Fitting an antibody to a helix-turn-helix protein

How does an antibody grip a surface that mixes acidic and basic side chains with small hydrophobic patches? Charged groups need partners to repay the cost of leaving water, while nonpolar ones need a close fit. That is the problem posed by this helix-turn-helix protein from Flavobacteriaceae.

Target sequence: MKTDSIILLKLIGRRIKELREQKNLSQLQLANEVDLSKTHLGRIERAESNVTVESLTRIANYFEVRITYFFESEE

Starting antibody Fv: VH: EVQLVESGGGLIQPGGSLRLSCAASGLIVEENDMSWVRQAPGKGLEWVSVLIDSERTKYAGSVKGRFTISRDNSKNTLYLQMNSLRAEDTAVYYCARQRYFGRMDVWGQGTTVTVSS VL: DIQMTQSPSSLSASVGDRVTITCRASQSIKKYLNWYQQKPGKAPKLLIYAASKLRSGVPSRFSGSGSGTDFTLTISSLQPEDFATYYCQQGMLTKPLTFGPGTKVDIK

In silico complex, binder last:
Amino acid sequence: MKTDSIILLKLIGRRIKELREQKNLSQLQLANEVDLSKTHLGRIERAESNVTVESLTRIANYFEVRITYFFESEE
Amino acid sequence: EVQLVESGGGLIQPGGSLRLSCAASGLIVEENDMSWVRQAPGKGLEWVSVLIDSERTKYAGSVKGRFTISRDNSKNTLYLQMNSLRAEDTAVYYCARQRYFGRMDVWGQGTTVTVSS
Amino acid sequence: DIQMTQSPSSLSASVGDRVTITCRASQSIKKYLNWYQQKPGKAPKLLIYAASKLRSGVPSRFSGSGSGTDFTLTISSLQPEDFATYYCQQGMLTKPLTFGPGTKVDIK
Repeated sequence: MKTDSIILLKLIGRRIKELREQKNLSQLQLANEVDLSKTHLGRIERAESNVTVESLTRIANYFEVRITYFFESEE
Repeated sequence: EVQLVESGGGLIQPGGSLRLSCAASGLIVEENDMSWVRQAPGKGLEWVSVLIDSERTKYAGSVKGRFTISRDNSKNTLYLQMNSLRAEDTAVYYCARQRYFGRMDVWGQGTTVTVSS
Repeated sequence: DIQMTQSPSSLSASVGDRVTITCRASQSIKKYLNWYQQKPGKAPKLLIYAASKLRSGVPSRFSGSGSGTDFTLTISSLQPEDFATYYCQQGMLTKPLTFGPGTKVDIK
């Protein structure tokens, strides 16, 4: 079976948004913490652009979660 | 089948130290967020600690500086090192797997720690 | 830290009754609320996560609702095996996890 990349990008974006909202951060505030532009972070959250492993690692480190959290499906 | 089995509880004097173990089967401790949760006699549940990976751990304020969560990957076992124990630490200690939404979907049976003179 | 409260602290009910338990958070936790059942001498058991999602294998008489600060667990028709203590727990991964104080459901 093949995983469609857009399905994965949507999951990643939703997980980033969930963590950001748990800390009551704006997209700009998170983008500054993880060295992204606000526009780029917004596109990542909406699955409108790709995200690098380096960027995901910085986001995971900022929120203190495993990088695998961004790929974890619901039950 | 996923199982978590705690051990190492017992009776200890205040100021003493104790190490709890949580042996896992059916899941890999290194690959999961693993938590300790305790319950004092007749009381509710209190989250104690989570091990996310070797560099990231979190503790409840009541135990920070006294308790250390760790793992041994070769034994697939989670640990809780408890130092400077107090009467207030008396509880049943559970280990649990922590998932997204902060849910704990697998629990051990618990091990009892009694801190008394 | 996010403080959780539950109401009532205990209740008595008969088999077949509709039971409602409420949980409140000291600040918005959106949908990040989990419910557990615990019987004496046993570990807690996850029933509901993300406020309303039923864990696989949990009977459909259990339901959860709410978002923000106010949440409800409902048992539509209480069964003998449902006499237990129920805990809510906020699941905000960016903060220390906290449980409510519990609601004990006893036989009338």

All structures and outcomes here come from computer predictions, not from measurements. Antibody residues are marked HC (heavy chain) or LC (light chain) and numbered sequentially along each chain; unmarked residues belong to the target. Each candidate is built on, and compared with, the best design so far, called the incumbent.

1. What follows from HC D33→E/Y100→K/R103→N with LC T94→V? HC D33 forms a salt bridge with R66, HC Y100 lies against Y69 and the E72–E74 loop, HC R103 grazes E75, and LC T94 hydrogen-bonds to Q22. Prediction: the candidate underperforms badly in silico. No reliable complex emerges, so the responsible change is unknown.

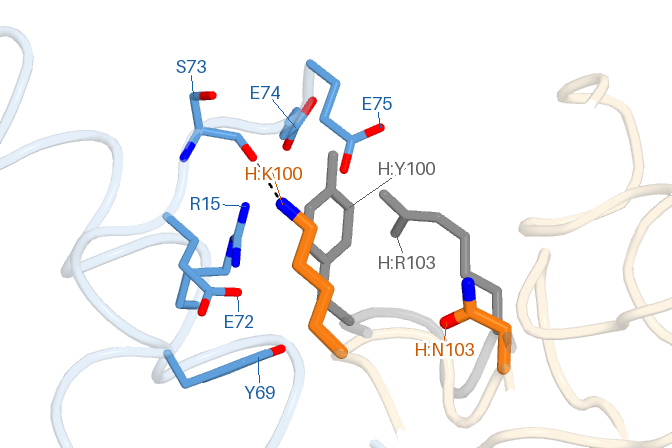
HC Y100→K/R103→N near Y69 and E72–E75, with old side chains gray, new ones orange and target residues blue. Each close-up shows one of several predicted models, with close polar atoms joined by dashes; the description keeps to bonds found in a majority of the models.

2. What about LC Y32→W/T94→W? LC Y32 rests against E18 and Q22, and LC T94 against Q22 and K23. Prediction: the pair improves binding and becomes the incumbent. LC W32 keeps the same partners, while LC W94 additionally reaches L19 and F63 and hydrogen-bonds to the F63 backbone. Broader nonpolar coverage probably helps, though neither change is tested alone.

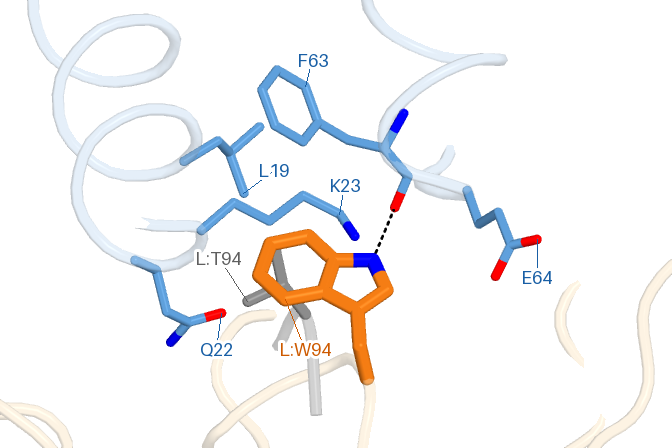
LC T94→W beside L19, Q22, K23 and F63.

3. How does HC E30→D/R56→Q fare? HC E30 bonds to R66 through its backbone, and HC R56 leans on E64. Prediction: the candidate binds more weakly. Its placement is uncertain, but removing a positive charge beside E64 is a plausible cost.

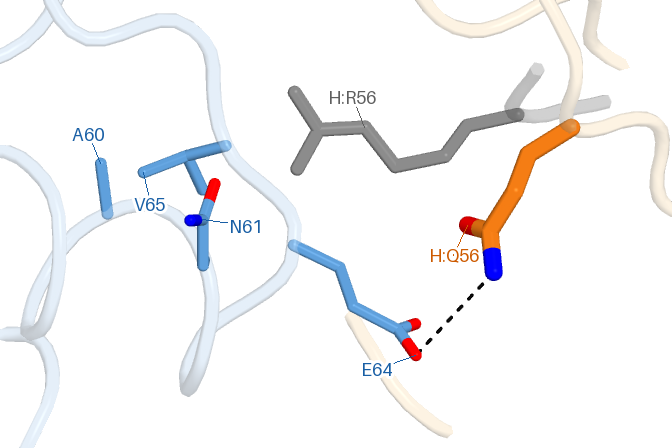
HC R56→Q near N61, E64 and V65.

4. What does LC M92→G/W94→T do? LC M92 touches Q22, and LC W94 covers L19, Q22, K23 and F63. Prediction: it comes out far behind, without a dependable binding geometry. Both changes shrink side chains in CDR-L3, which may leave the target helix poorly covered.

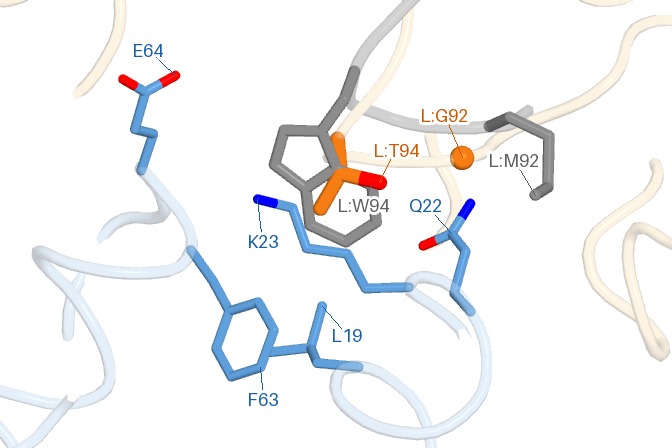
LC M92→G/W94→T around L19, Q22, K23 and F63.

5. How about HC Y100→R with LC M92→F? The old residues contact Y69 and Q22, respectively. Prediction: the combination impairs binding. LC F92 still meets Q22. HC R100 forms salt bridges with E18 and E74 but also approaches R15, and that like-charge repulsion may offset the gain.

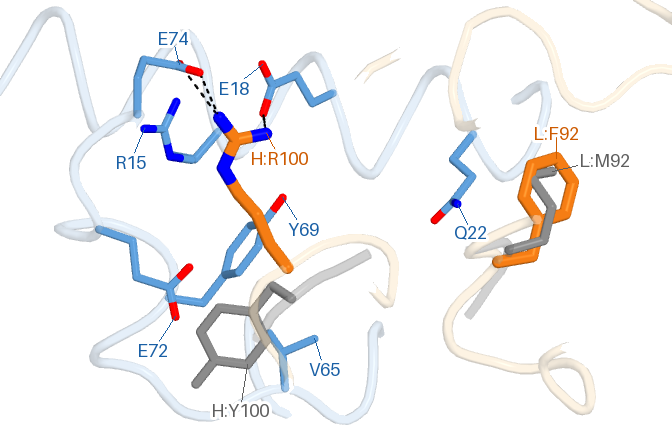
HC Y100→R and LC M92→F with R15, E18, Q22, Y69 and E74.

6. What happens with HC V29→Y alone? This CDR-H1 valine only brushes R66. Prediction: binding is much weaker, and the model cannot settle on a complex. Contacts do not explain this; the larger ring may distort the loop, whose backbone holds R66.

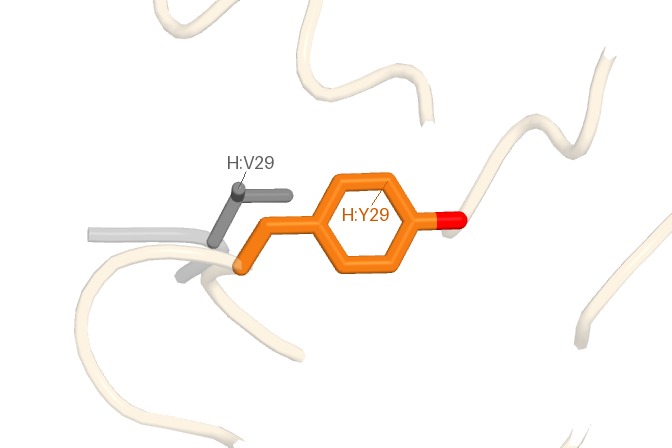
HC V29→Y, with no target residue near enough to draw.

7. Does LC L93→I matter? The leucine hydrogen-bonds to Q22 through its backbone. Prediction: the candidate outperforms the incumbent in silico and replaces it. LC I93 keeps that bond and adds contact with Y69. Since the two residues are isomers, the gain probably comes from shape.

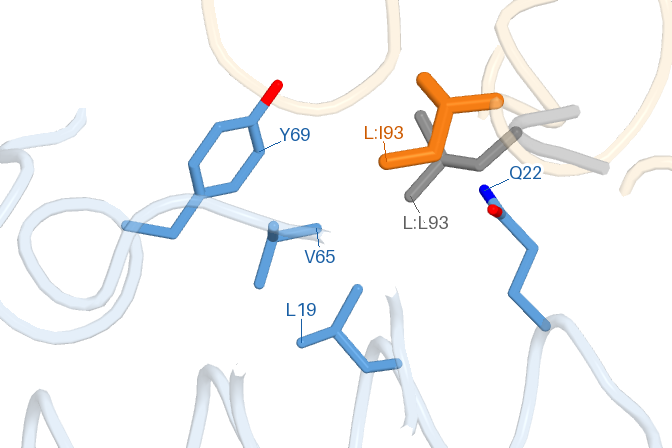
LC L93→I among L19, Q22, V65 and Y69.

8. Where does HC D33→E/F101→Y land? HC D33 pairs with R66, and HC F101 sits against E18, L19 and Q22. Prediction: it finishes about level, so the incumbent stays. HC E33 gives up the salt bridge but hydrogen-bonds to Y69, while HC Y101 bonds to E18 and leaves L19 and Q22. Gains and losses may cancel.

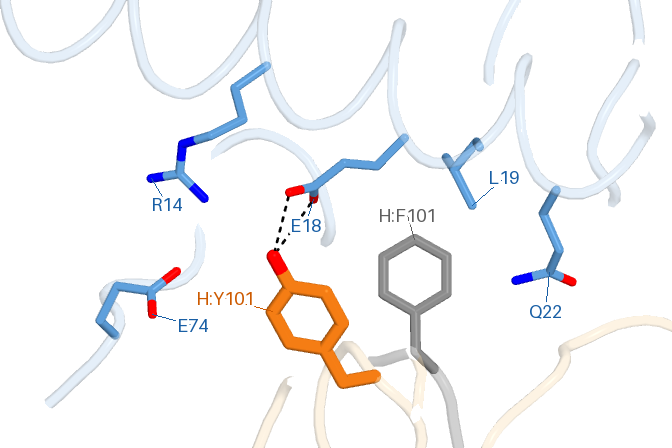
HC F101→Y near E18, L19, Q22 and E74.

9. What comes of HC R56→M/R103→Q with LC M92→F/W94→S? HC R56 touches E64, HC R103 bonds to the E74 backbone, LC M92 meets Q22, and LC W94 covers Q22 and K23. Prediction: the candidate falls far behind, with no trustworthy docking. Losing arginines near acidic residues could hurt, as could losing the indole.

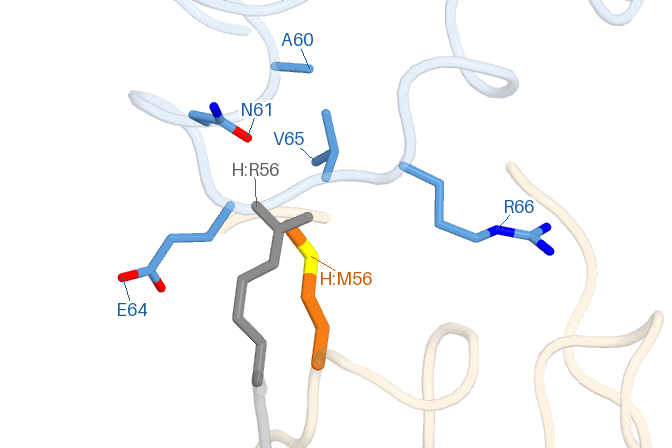
HC R56→M near N61, E64, V65 and R66.

10. And HC E30→M/Y100→P/R103→N with LC Y49→R? HC E30 bonds to R66, HC Y100 spans R15, Y69, E72 and E74, and both HC R103 and LC Y49 bond to the E74 backbone. Prediction: this set underperforms in silico. HC M30 keeps the backbone bond and LC R49 forms a salt bridge with E74, but HC P100 retains only Y69 and HC N103 loses steady contact. The thinner CDR-H3 contact seems to outweigh the new ion pair.

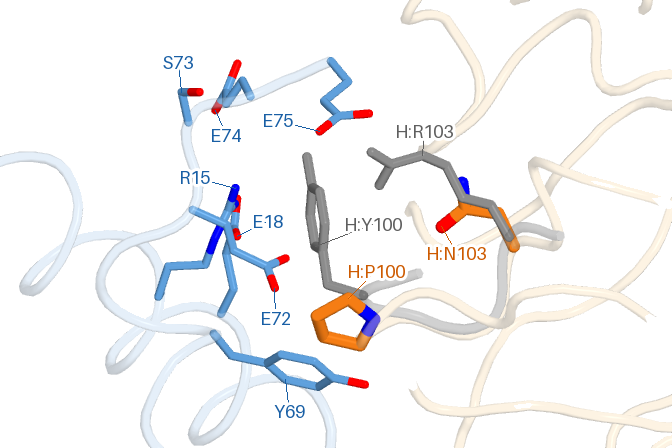
HC Y100→P/R103→N facing R15, Y69 and E72–E75.

11. What does HC Y100→L do by itself? The tyrosine touches R15, Y69, E72 and E74, and its backbone bonds to E72. Prediction: binding is essentially unchanged, and the incumbent remains. HC L100 keeps only R15 and Y69, suggesting that an aromatic ring is dispensable here.

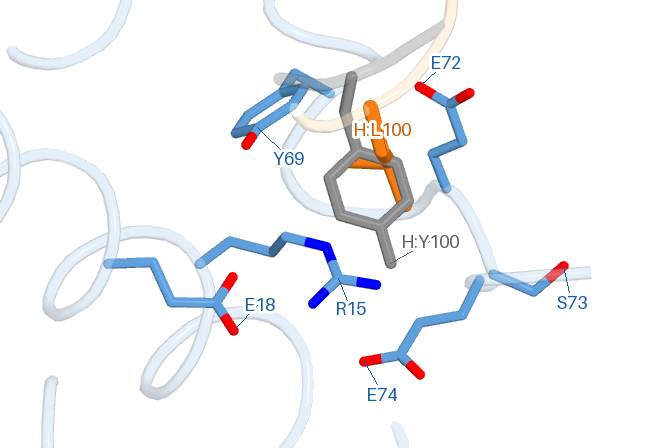
HC Y100→L beside R15, Y69, E72 and E74.

12. How does HC E31→Q/D33→K/F101→I with LC Y49→R compare? HC E31 skims R66, HC D33 pairs with it, HC F101 meets E18, L19 and Q22, and LC Y49 contacts E74. Prediction: binding is severely impaired. No credible structure results, though a lysine facing R66 is a natural suspect.

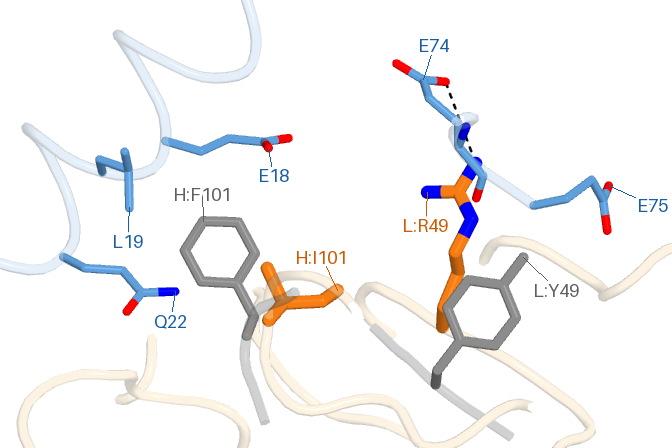
HC F101→I and LC Y49→R near E18, L19, Q22 and E74.

13. What of HC R56→H/R99→F/F101→Y with LC G91→V? HC R56 touches E64, HC R99 forms a salt bridge with E72, HC F101 lies along the E18–Q22 helix, and the LC G91 backbone bonds to Q22. Prediction: the candidate binds far more weakly, and its position is unresolved. Removing the partner of E72 or crowding the glycine site could each contribute.

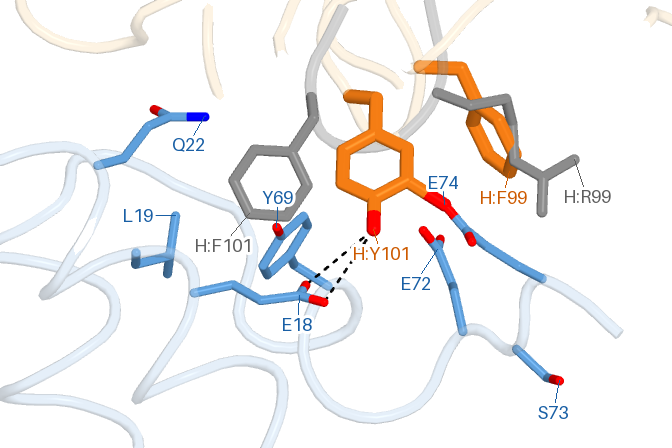
HC R99→F/F101→Y with E18, Q22, Y69 and E72.

14. What results from HC Y100→R with LC W94→T? The tyrosine spans R15, Y69, E72 and E74; the tryptophan covers Q22 and K23. Prediction: the pair comes out far behind. HC R100 again gains salt bridges to E18 and E74 while sitting near R15, and LC T94 touches only K23. Repulsion and lost coverage probably add up.

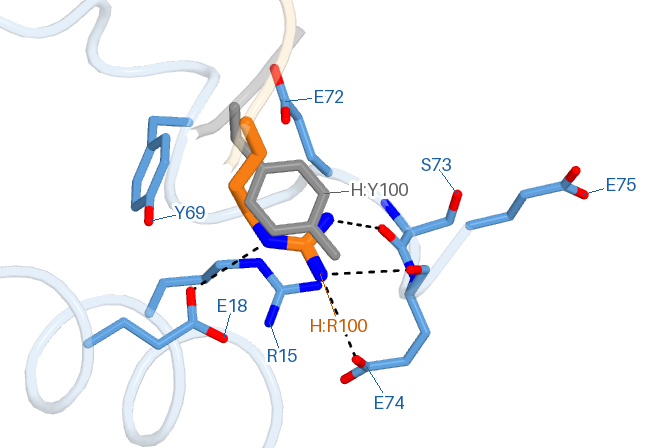
HC Y100→R among R15, E18, Y69 and E74.

15. How does HC V29→P/E31→D/D33→V with LC G91→N turn out? HC V29 and HC E31 are at the fringe of R66, HC D33 pairs with it, and LC G91 bonds to Q22. Prediction: it underperforms by a wide margin in silico, with no convincing placement. Removing the countercharge for R66 while reshaping CDR-H1 may be the cause.

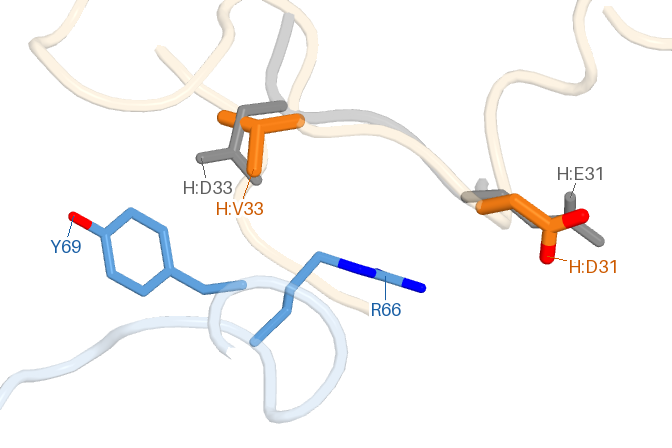
HC E31→D/D33→V near R66 and Y69.

16. What about HC E31→N/Y100→L/F101→Y with LC M92→I? HC E31 grazes R66, HC Y100 spans R15, Y69, E72 and E74, HC F101 meets E18, L19 and Q22, and LC M92 touches Q22. Prediction: the candidate binds more tightly and takes over as incumbent. HC N31, HC L100 and LC I92 keep similar neighbors, while HC Y101 hydrogen-bonds to E18 and E74. Its hydroxyl plausibly suits these carboxylates, but no single change can claim the gain.

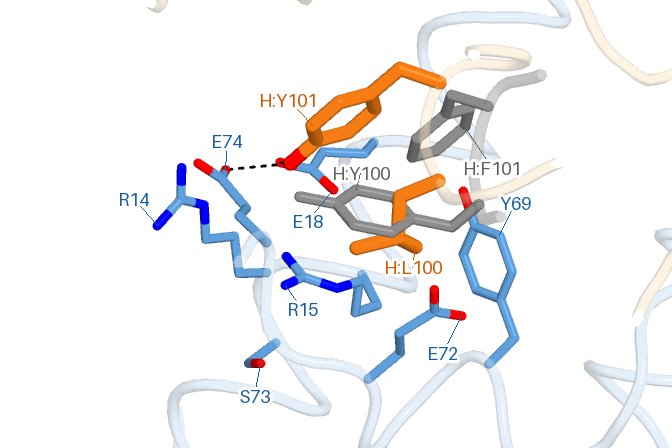
HC Y100→L/F101→Y with R15, E18, Y69 and E74.

17. What follows from HC N32→R/Y101→W? The HC N32 backbone bonds to R66, and HC Y101 bonds to E18 and E74. Prediction: the pair comes out ahead and is carried forward. HC R32 preserves the backbone bond; HC W101 bonds to E18 and still lies against E74. Some nearby contacts disappear, so the contacts offer no clear explanation, although the broader ring may fit better.

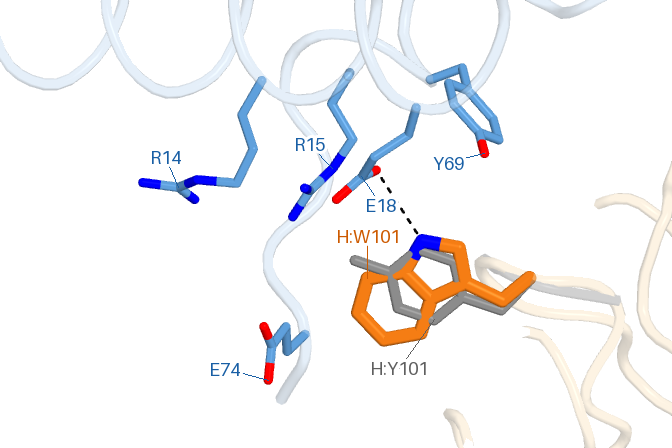
HC Y101→W near R15, E18 and E74.

18. What does LC W94→V do alone? The tryptophan covers Q22 and K23 and bonds to the Q22 backbone. Prediction: the change impairs binding. LC V94 touches both residues but loses the hydrogen bond, and LC K30 loses its bond to N24. The indole's size and NH donor probably both matter.

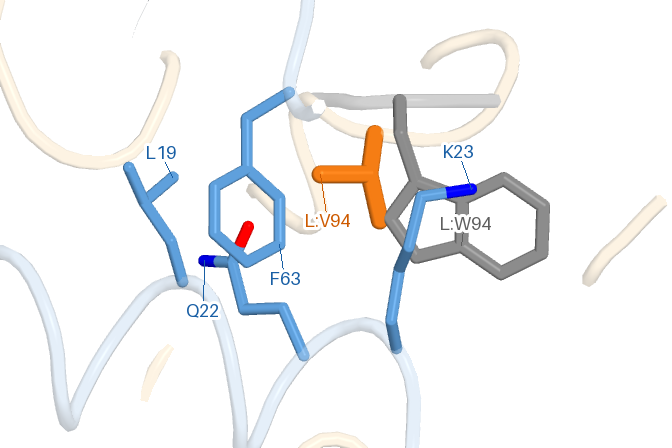
LC W94→V beside L19, Q22 and K23.

Candidate 17 is the best design overall, predicted to bind far more tightly than the start, with a confidently modelled interface. It carries HC E31→N/N32→R/Y100→L/F101→W and LC Y32→W/M92→I/L93→I/T94→W.

Final sequence: VH: EVQLVESGGGLIQPGGSLRLSCAASGLIVENRDMSWVRQAPGKGLEWVSVLIDSERTKYAGSVKGRFTISRDNSKNTLYLQMNSLRAEDTAVYYCARQRLWGRMDVWGQGTTVTVSS VL: DIQMTQSPSSLSASVGDRVTITCRASQSIKKWLNWYQQKPGKAPKLLIYAASKLRSGVPSRFSGSGSGTDFTLTISSLQPEDFATYYCQQGIIWKPLTFGPGTKVDIK

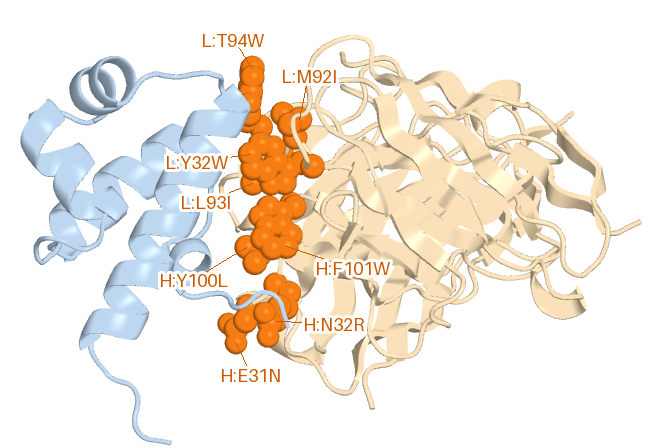
The whole final complex, with the target pale blue, the antibody pale orange and side chains that differ from the start as orange spheres.

What does this target want? Along the helix from E18 to K23, the predictions favor large aromatics and close nonpolar packing: LC W94 and LC I93 have the most direct support, while LC W32, LC I92 and HC W101 arrived in successful combinations. At HC 100, between R15 and Y69, they favor an uncharged tyrosine or leucine. The best design also keeps charged partners for the target's loops: HC D33 for R66, HC R56 near E64, HC R99 for E72, and HC R103 and LC K53 for E74. Backbone bonds from CDR-H1 and HC I52 hold R66, and those from CDR-L3 hold Q22.

The predictions disfavor a small residue at LC 94 and a bulky tyrosine at HC 29. On weaker evidence from combined changes, they also argue against a positive charge at HC 100 or HC 33, replacing LC G91, and stripping the arginines that face the acidic loops.